Side-chain swaps in a nanobody against a GntR regulator

The target was the regulatory protein GntR, HTH, from Caldicellulosiruptor.

Target sequence: MLKLVISQMSNQPIYEQIKNQIKKQIIEGSLKAGDGLPSIRVLAKELNVSVITTKRAYEELEKEGFIVTVPARRTFVAGIDREKISTLGLQEIENDLKAIVQKAKILGVDLKKLLETIERLYKGEEGQR

Starting nanobody, numbered sequentially along the chain: QVQLQESGGGLVQAGGSLRLSCAASGRGFSRLNSGWFRQAPGKEREFVATISSSDGSTYYTDSVKGRFTISRDNAKNTVYLQMNSLKPDDTAVYYCAAFPDDDDDDPDAWLKQYWGQGTQVTVSS

Backbone model:
Amino acid sequence: MLKLVISQMSNQPIYEQIKNQIKKQIIEGSLKAGDGLPSIRVLAKELNVSVITTKRAYEELEKEGFIVTVPARRTFVAGIDREKISTLGLQEIENDLKAIVQKAKILGVDLKKLLETIERLYKGEEGQR
Amino acid sequence: QVQLQESGGGLVQAGGSLRLSCAASGRGFSRLNSGWFRQAPGKEREFVATISSSDGSTYYTDSVKGRFTISRDNAKNTVYLQMNSLKPDDTAVYYCAAFPDDDDDDPDAWLKQYWGQGTQVTVSS
Repeated sequence: MLKLVISQMSNQPIYEQIKNQIKKQIIEGSLKAGDGLPSIRVLAKELNVSVITTKRAYEELEKEGFIVTVPARRTFVAGIDREKISTLGLQEIENDLKAIVQKAKILGVDLKKLLETIERLYKGEEGQR
Repeated sequence: QVQLQESGGGLVQAGGSLRLSCAASGRGFSRLNSGWFRQAPGKEREFVATISSSDGSTYYTDSVKGRFTISRDNAKNTVYLQMNSLKPDDTAVYYCAAFPDDDDDDPDAWLKQYWGQGTQVTVSS
């Protein structure tokens, strides 16, 4: 069952909140392939947001392969391949790492220090620096 | 309420053909779109094909385009999936589905979805 909680106080744009929450529910399996999704207009009314916002969220989810719109007036959760999901997750992680690497270069953090930081965070230890 | 029953599944060799049928009973099927989904062993269910009740337009997932054809006989309330050039990867339980168009005047339209029990298709190499 689709569950969305939108915050006007979040730093994340509303369309991204919609997208990420639907994506999470698909990855977790609470939304399964073939499950219906509300139209962009119904969703906009339910969430009290613009249709442009819900349209953008659905377009991005469809480009990423999480949903499909067929015939032109019905949207479904797409089937997923768990290996493909792991690959897509790695691509998203790589994109985030690109931003972190650029920031590290600007701040003068060398590669060795950056790798040590990543290793520490991966092992569940948090730095206060 | 609409009830759906698939038939026509079975064992077929790679390169072969099979036609699935989905017989509908109950009121209102003529206004519902129809579709096929499938679930392979160890995998999530996935979309295969749809056909519109209003204009007969069709849509297919990429992996079946050119090999599968969905069709509908409104007089018999039956939807078909003609599967040609079958591959071992097509092995799955195939499910028939029926669903209305989205409707701005019925905000619950997206919750209305009917499913059959499934029919097994096995493609041997």

All structures and binding effects described here came from computation, not measurement.

The first mutant paired two CDR3 swaps, D103W and W110L. Binder D103 only grazed target V42, whereas W110 lay against target G36, L37 and P38 and made a backbone hydrogen bond to target R74. The predicted interaction suffered, and the starting design remained the baseline. No reliable pose emerged. Leucine may have covered that loop less well than a broad ring, but D103W could also have been responsible.

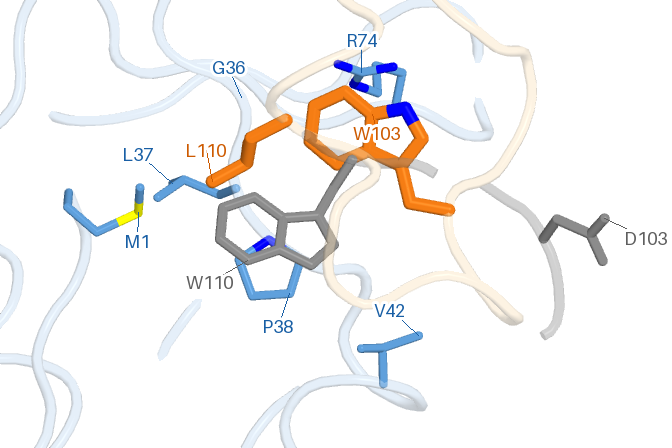
W110L and D103W laid onto the earlier pose near target G36, L37, P38, V42 and R74, with old side chains gray, new ones orange and target residues blue. The close-ups each come from a single predicted structure, whose polar contacts are dashed; some don't hold up in repeat predictions, and the text doesn't count them.

Next came D101E in CDR3, where the aspartate rested against target R73. Predicted binding was on par with the baseline, which was kept. The longer glutamate formed a salt bridge with R73, but an exposed charge pair often gains little over contact with water.

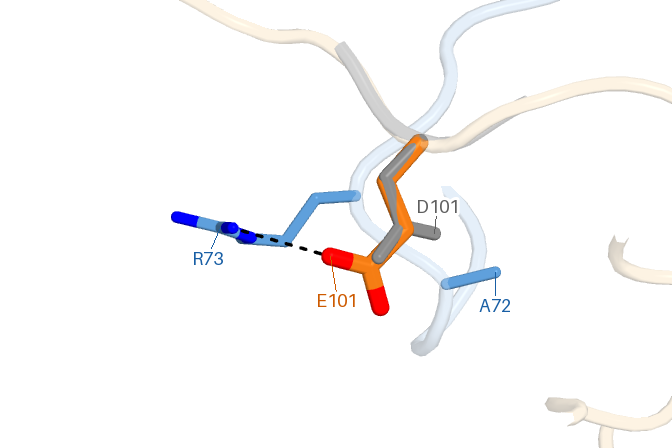
D101E with target A72 and R73.

P107W replaced a CDR3 proline that just brushed target V42. Edited this way, the binder was expected to bind more strongly, and it became the baseline. The tryptophan also only brushed V42, while binder R45, Y59 and P100 lost contacts with target A33, V68 and R74, respectively. These contacts did not explain the gain.

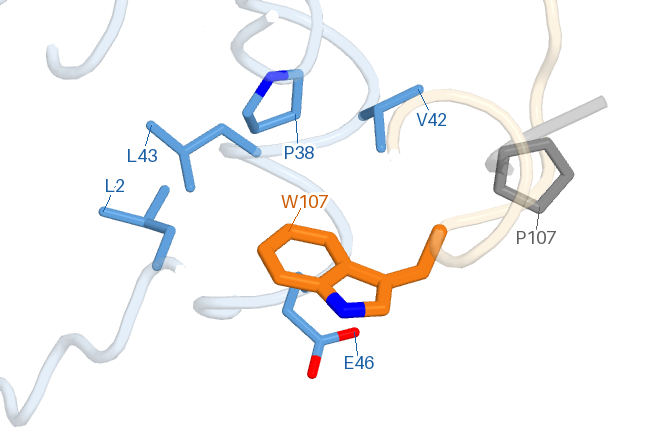
P107W with target L2, P38, V42, L43 and E46.

D104E lengthened a CDR3 aspartate that had only slight contact with target V42. Per the model, it probably did not alter affinity, and it was set aside. The glutamate skimmed target S39 and V42, and binder F47 and Q113 came away from target F76. Position 104 seemed too peripheral to matter much.

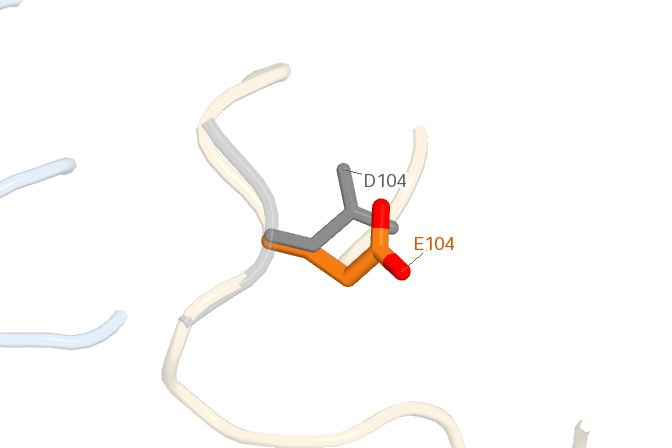
Close-up of D104E, with no target residue near enough to draw.

I51M changed a CDR2 residue with no steady hold on the target. The model indicated severely impaired binding, so the baseline stood. The mutant had no dependable pose. This isoleucine usually points into a nanobody's core, so a flexible, unbranched methionine may have unsettled the support for CDR2.

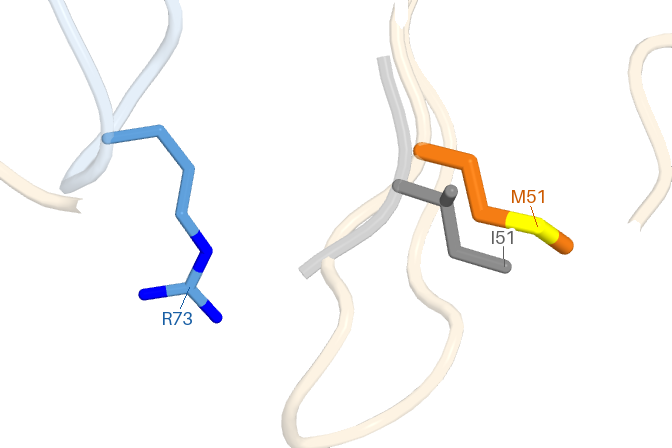
I51M with target R73.

D104H returned to the aspartate that grazed target V42. Incorporating it was predicted to leave affinity about the same, and it was not kept. Histidine grazed V42 too, and binder D102 lost its contact with target S39. Apparently this position did not need a negative charge.

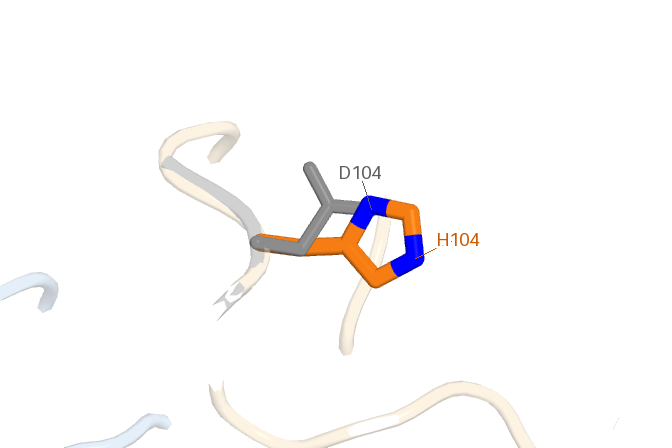
Close-up of D104H, with no target residue near enough to draw.

Another mutant combined I51M and Y59D in CDR2. Binder I51 had no regular target contact, while Y59 sat against target V70 and P71. The modelled interaction suffered badly, leaving the baseline in place. No reliable pose was found. Since I51M had been very damaging alone, the effect of Y59D could not be separated out.

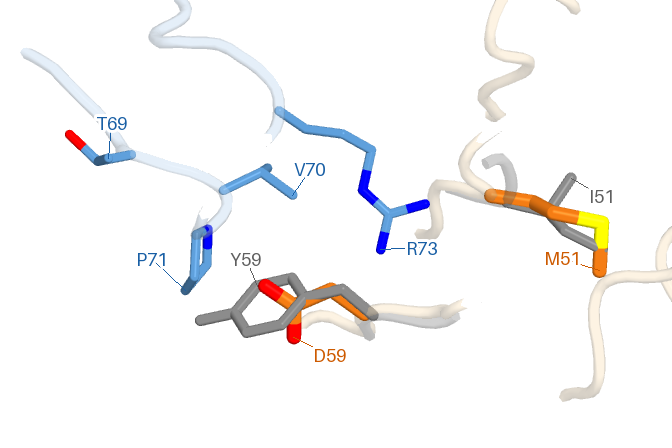
Y59D and I51M laid onto the earlier pose near target T69, V70, P71 and R73.

Y59R changed only the tyrosine lying on target V70 and P71. Predicted binding was far worse than that of the baseline, and the swap was dropped. The arginine made a salt bridge with target E62, touched V68 and hydrogen-bonded to the T69 backbone. The pose shifted: binder F47 left target V70 for A78, binder F37 met target A33, and binder Q113 left target F76. The new contacts probably could not replace an aromatic ring on a nonpolar patch.

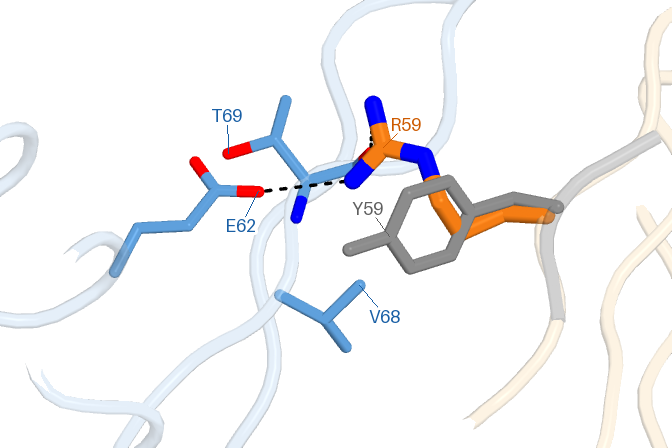
Y59R with target E62, V68 and T69, the old binder laid onto the new pose.

W110Y swapped the CDR3 tryptophan that now touched target L2, L37 and P38 and bonded through its backbone to target R74. With this swap the binder was expected to bind more strongly, and it became the baseline. Tyrosine covered G36, L37 and P38, kept the R74 bond and added a hydrogen bond to the L2 backbone. Binder P100 also regained its backbone bond to R74. The likely advantage was a ring that preserved the packing while offering a well-placed hydroxyl.

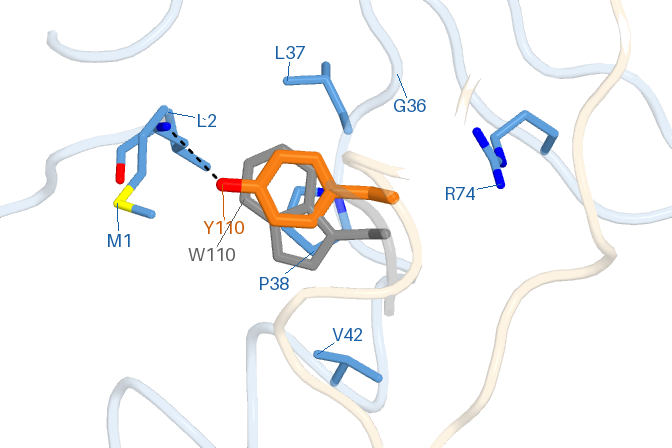
W110Y with target M1, L2, G36, L37, P38, V42 and R74.

S52G and Y59D were then made together in CDR2. Binder S52 had no steady target contact, and Y59 still rested on target V70 and P71. Per the model, the pair probably lowered affinity sharply, and neither was kept. The glycine barely reached target R73, and the aspartate only skimmed target T69, V70 and P71. A short, charged side chain plausibly suited that patch poorly, though glycine may also have loosened the loop.

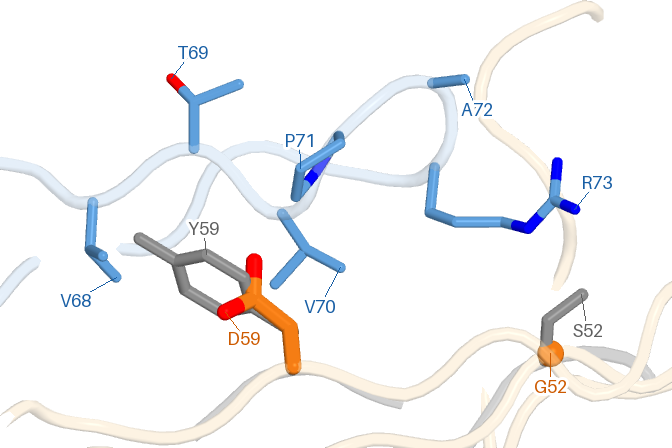
Y59D and S52G with the target stretch from V68 to R73.

F99L replaced a CDR3 phenylalanine nestled against target R74 and F76. The model indicated greatly impaired binding, and the baseline was retained. No trustworthy pose resulted. A flat aromatic ring can lie against both arginine and phenylalanine, which leucine probably could not imitate.

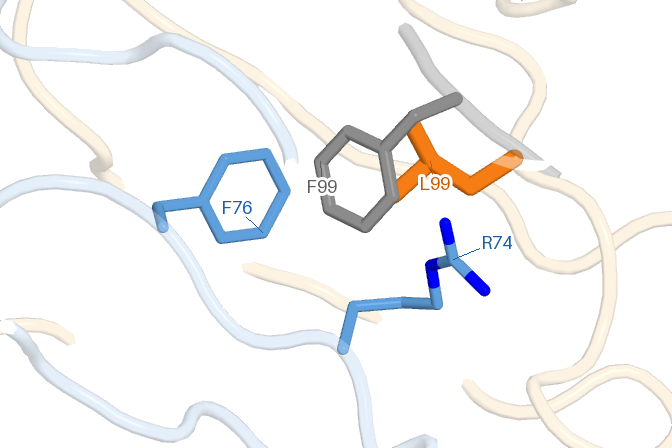
F99L with target R74 and F76.

A109S altered a CDR3 alanine whose backbone hydrogen-bonded to target R74. Incorporating it was predicted to reduce affinity, so alanine stayed. The serine kept the same bond, leaving the loss unexplained by the contacts.

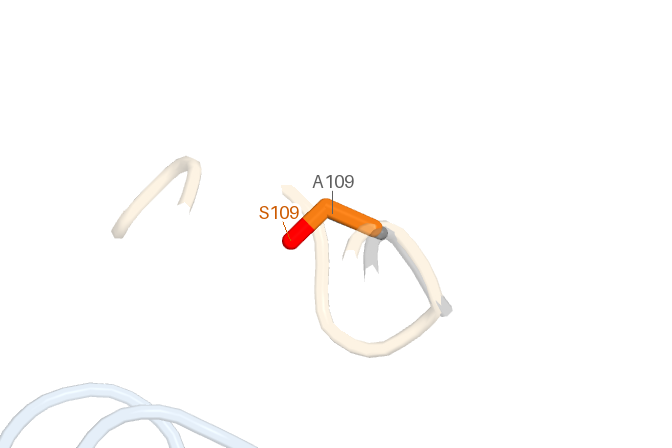
Close-up of A109S, with no target residue near enough to draw.

Y59M and Y110V changed two binder tyrosines at once. Y59 lay on target V70 and P71, while Y110 covered target G36 to P38 and bonded to target L2 and R74. The predicted interaction suffered heavily, and both tyrosines were retained. The mutant lacked a reliable pose. Losing either ring could have contributed, and this pairing could not tell them apart.

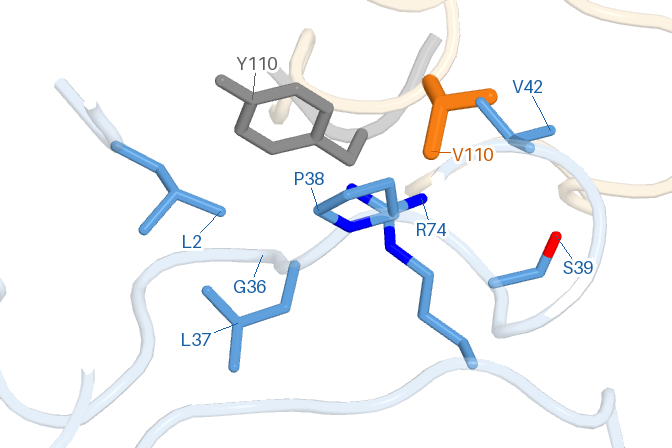
Y110V with target L2, G36, L37, P38, S39, V42 and R74.

T50W enlarged a CDR2 threonine that pressed against target V70. Modelled binding was much worse than that of the baseline, which stayed. With no dependable pose to inspect, crowding was only an inference: tryptophan was probably too big for a space that threonine already filled.

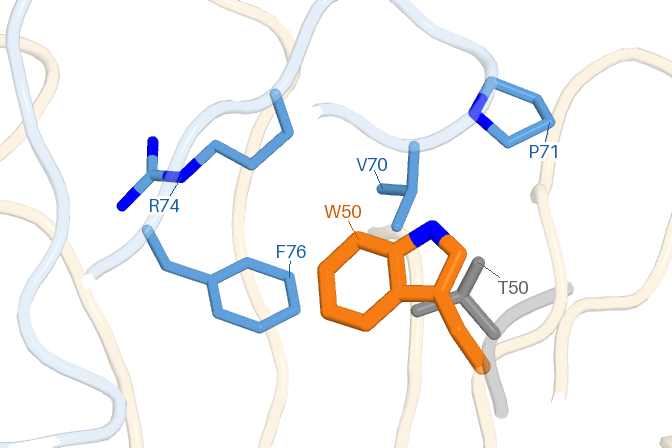
T50W with target V70, P71, R74 and F76.

N33D in CDR1 came together with F99Y in CDR3. Binder N33 had no consistent target contact, and F99 lay against target R74 and F76. So edited, the binder was expected to bind more strongly, and it became the baseline. Y99 kept both contacts and D33 grazed target R73, while binder D104, A109 and Q113 lost contacts with target R41, R74 and F76, respectively. Extra negative charge near R73 or the added hydroxyl may have helped, but neither swap was tested alone.

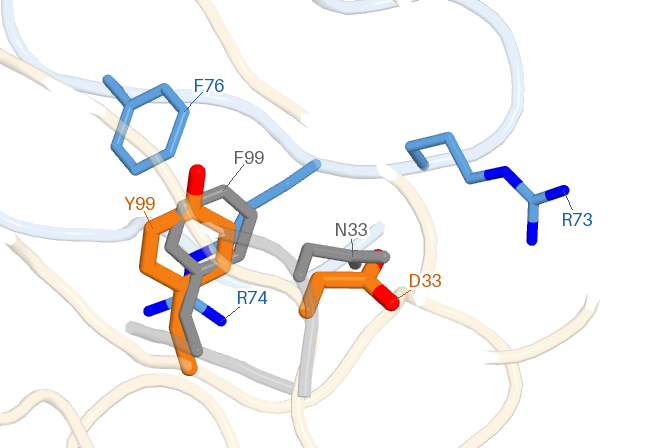
F99Y and N33D with target R73, R74 and F76.

S57D changed a CDR2 serine that hydrogen-bonded to target R73. Per the model, it probably did not alter affinity, and the baseline held. The aspartate formed a salt bridge with R73, perhaps merely trading one polar contact for another at an arginine already well supplied with partners.

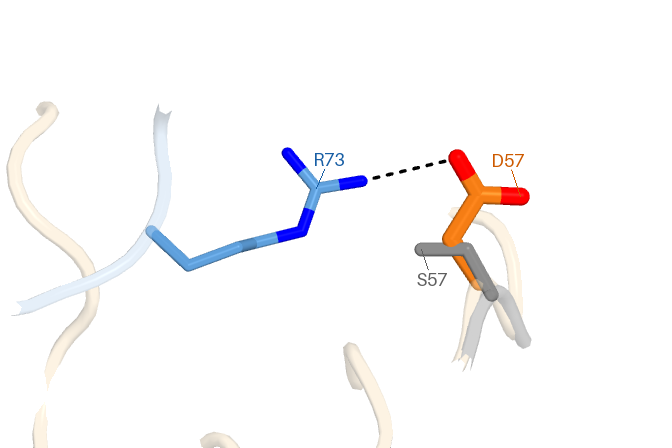
S57D with target R73.

The best design overall carried N33D, F99Y, P107W and W110Y. Its predicted binding was far better than that of the starting nanobody, and its interface was modelled with confidence.

Final sequence: QVQLQESGGGLVQAGGSLRLSCAASGRGFSRLDSGWFRQAPGKEREFVATISSSDGSTYYTDSVKGRFTISRDNAKNTVYLQMNSLKPDDTAVYYCAAYPDDDDDDWDAYLKQYWGQGTQVTVSS

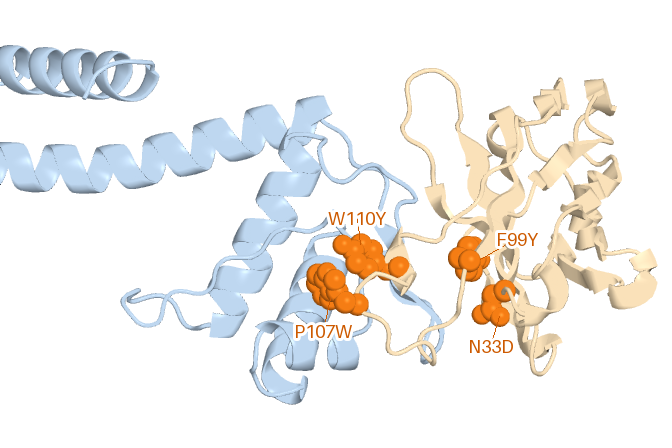
The final complex, with the target pale blue, the binder pale orange and side chains that differ from the start as orange spheres.

The predictions favored a binder that laid aromatic rings on several target patches. These were Y59 on target V70 and P71, phenylalanine or tyrosine at 99 on target R74 and F76, and Y110 on target G36 to P38, with its hydrogen bond to L2. Tryptophan was preferred to proline at 107, and in the final model it rested on target P38 and on V42, L43 and E46 of the adjoining helix. Binder framework residues F37, F47 and W115 added packing, and binder E44 paired with target R82, though none of these was varied.

The target's other arginines drew polar partners. Binder S52, S54, D55, S57 and D101 surrounded R73, binder D102 paired with R41, and binder P100, Y110 and Q113 hydrogen-bonded to R74. Further salt bridges to R73 brought no predicted gain, and position 104 tolerated both swaps tried. The predictions favored keeping threonine at 50, isoleucine at 51 and alanine at 109, and avoiding non-aromatic side chains at 59 and 99 and probably at 110, where they were tried only alongside other swaps.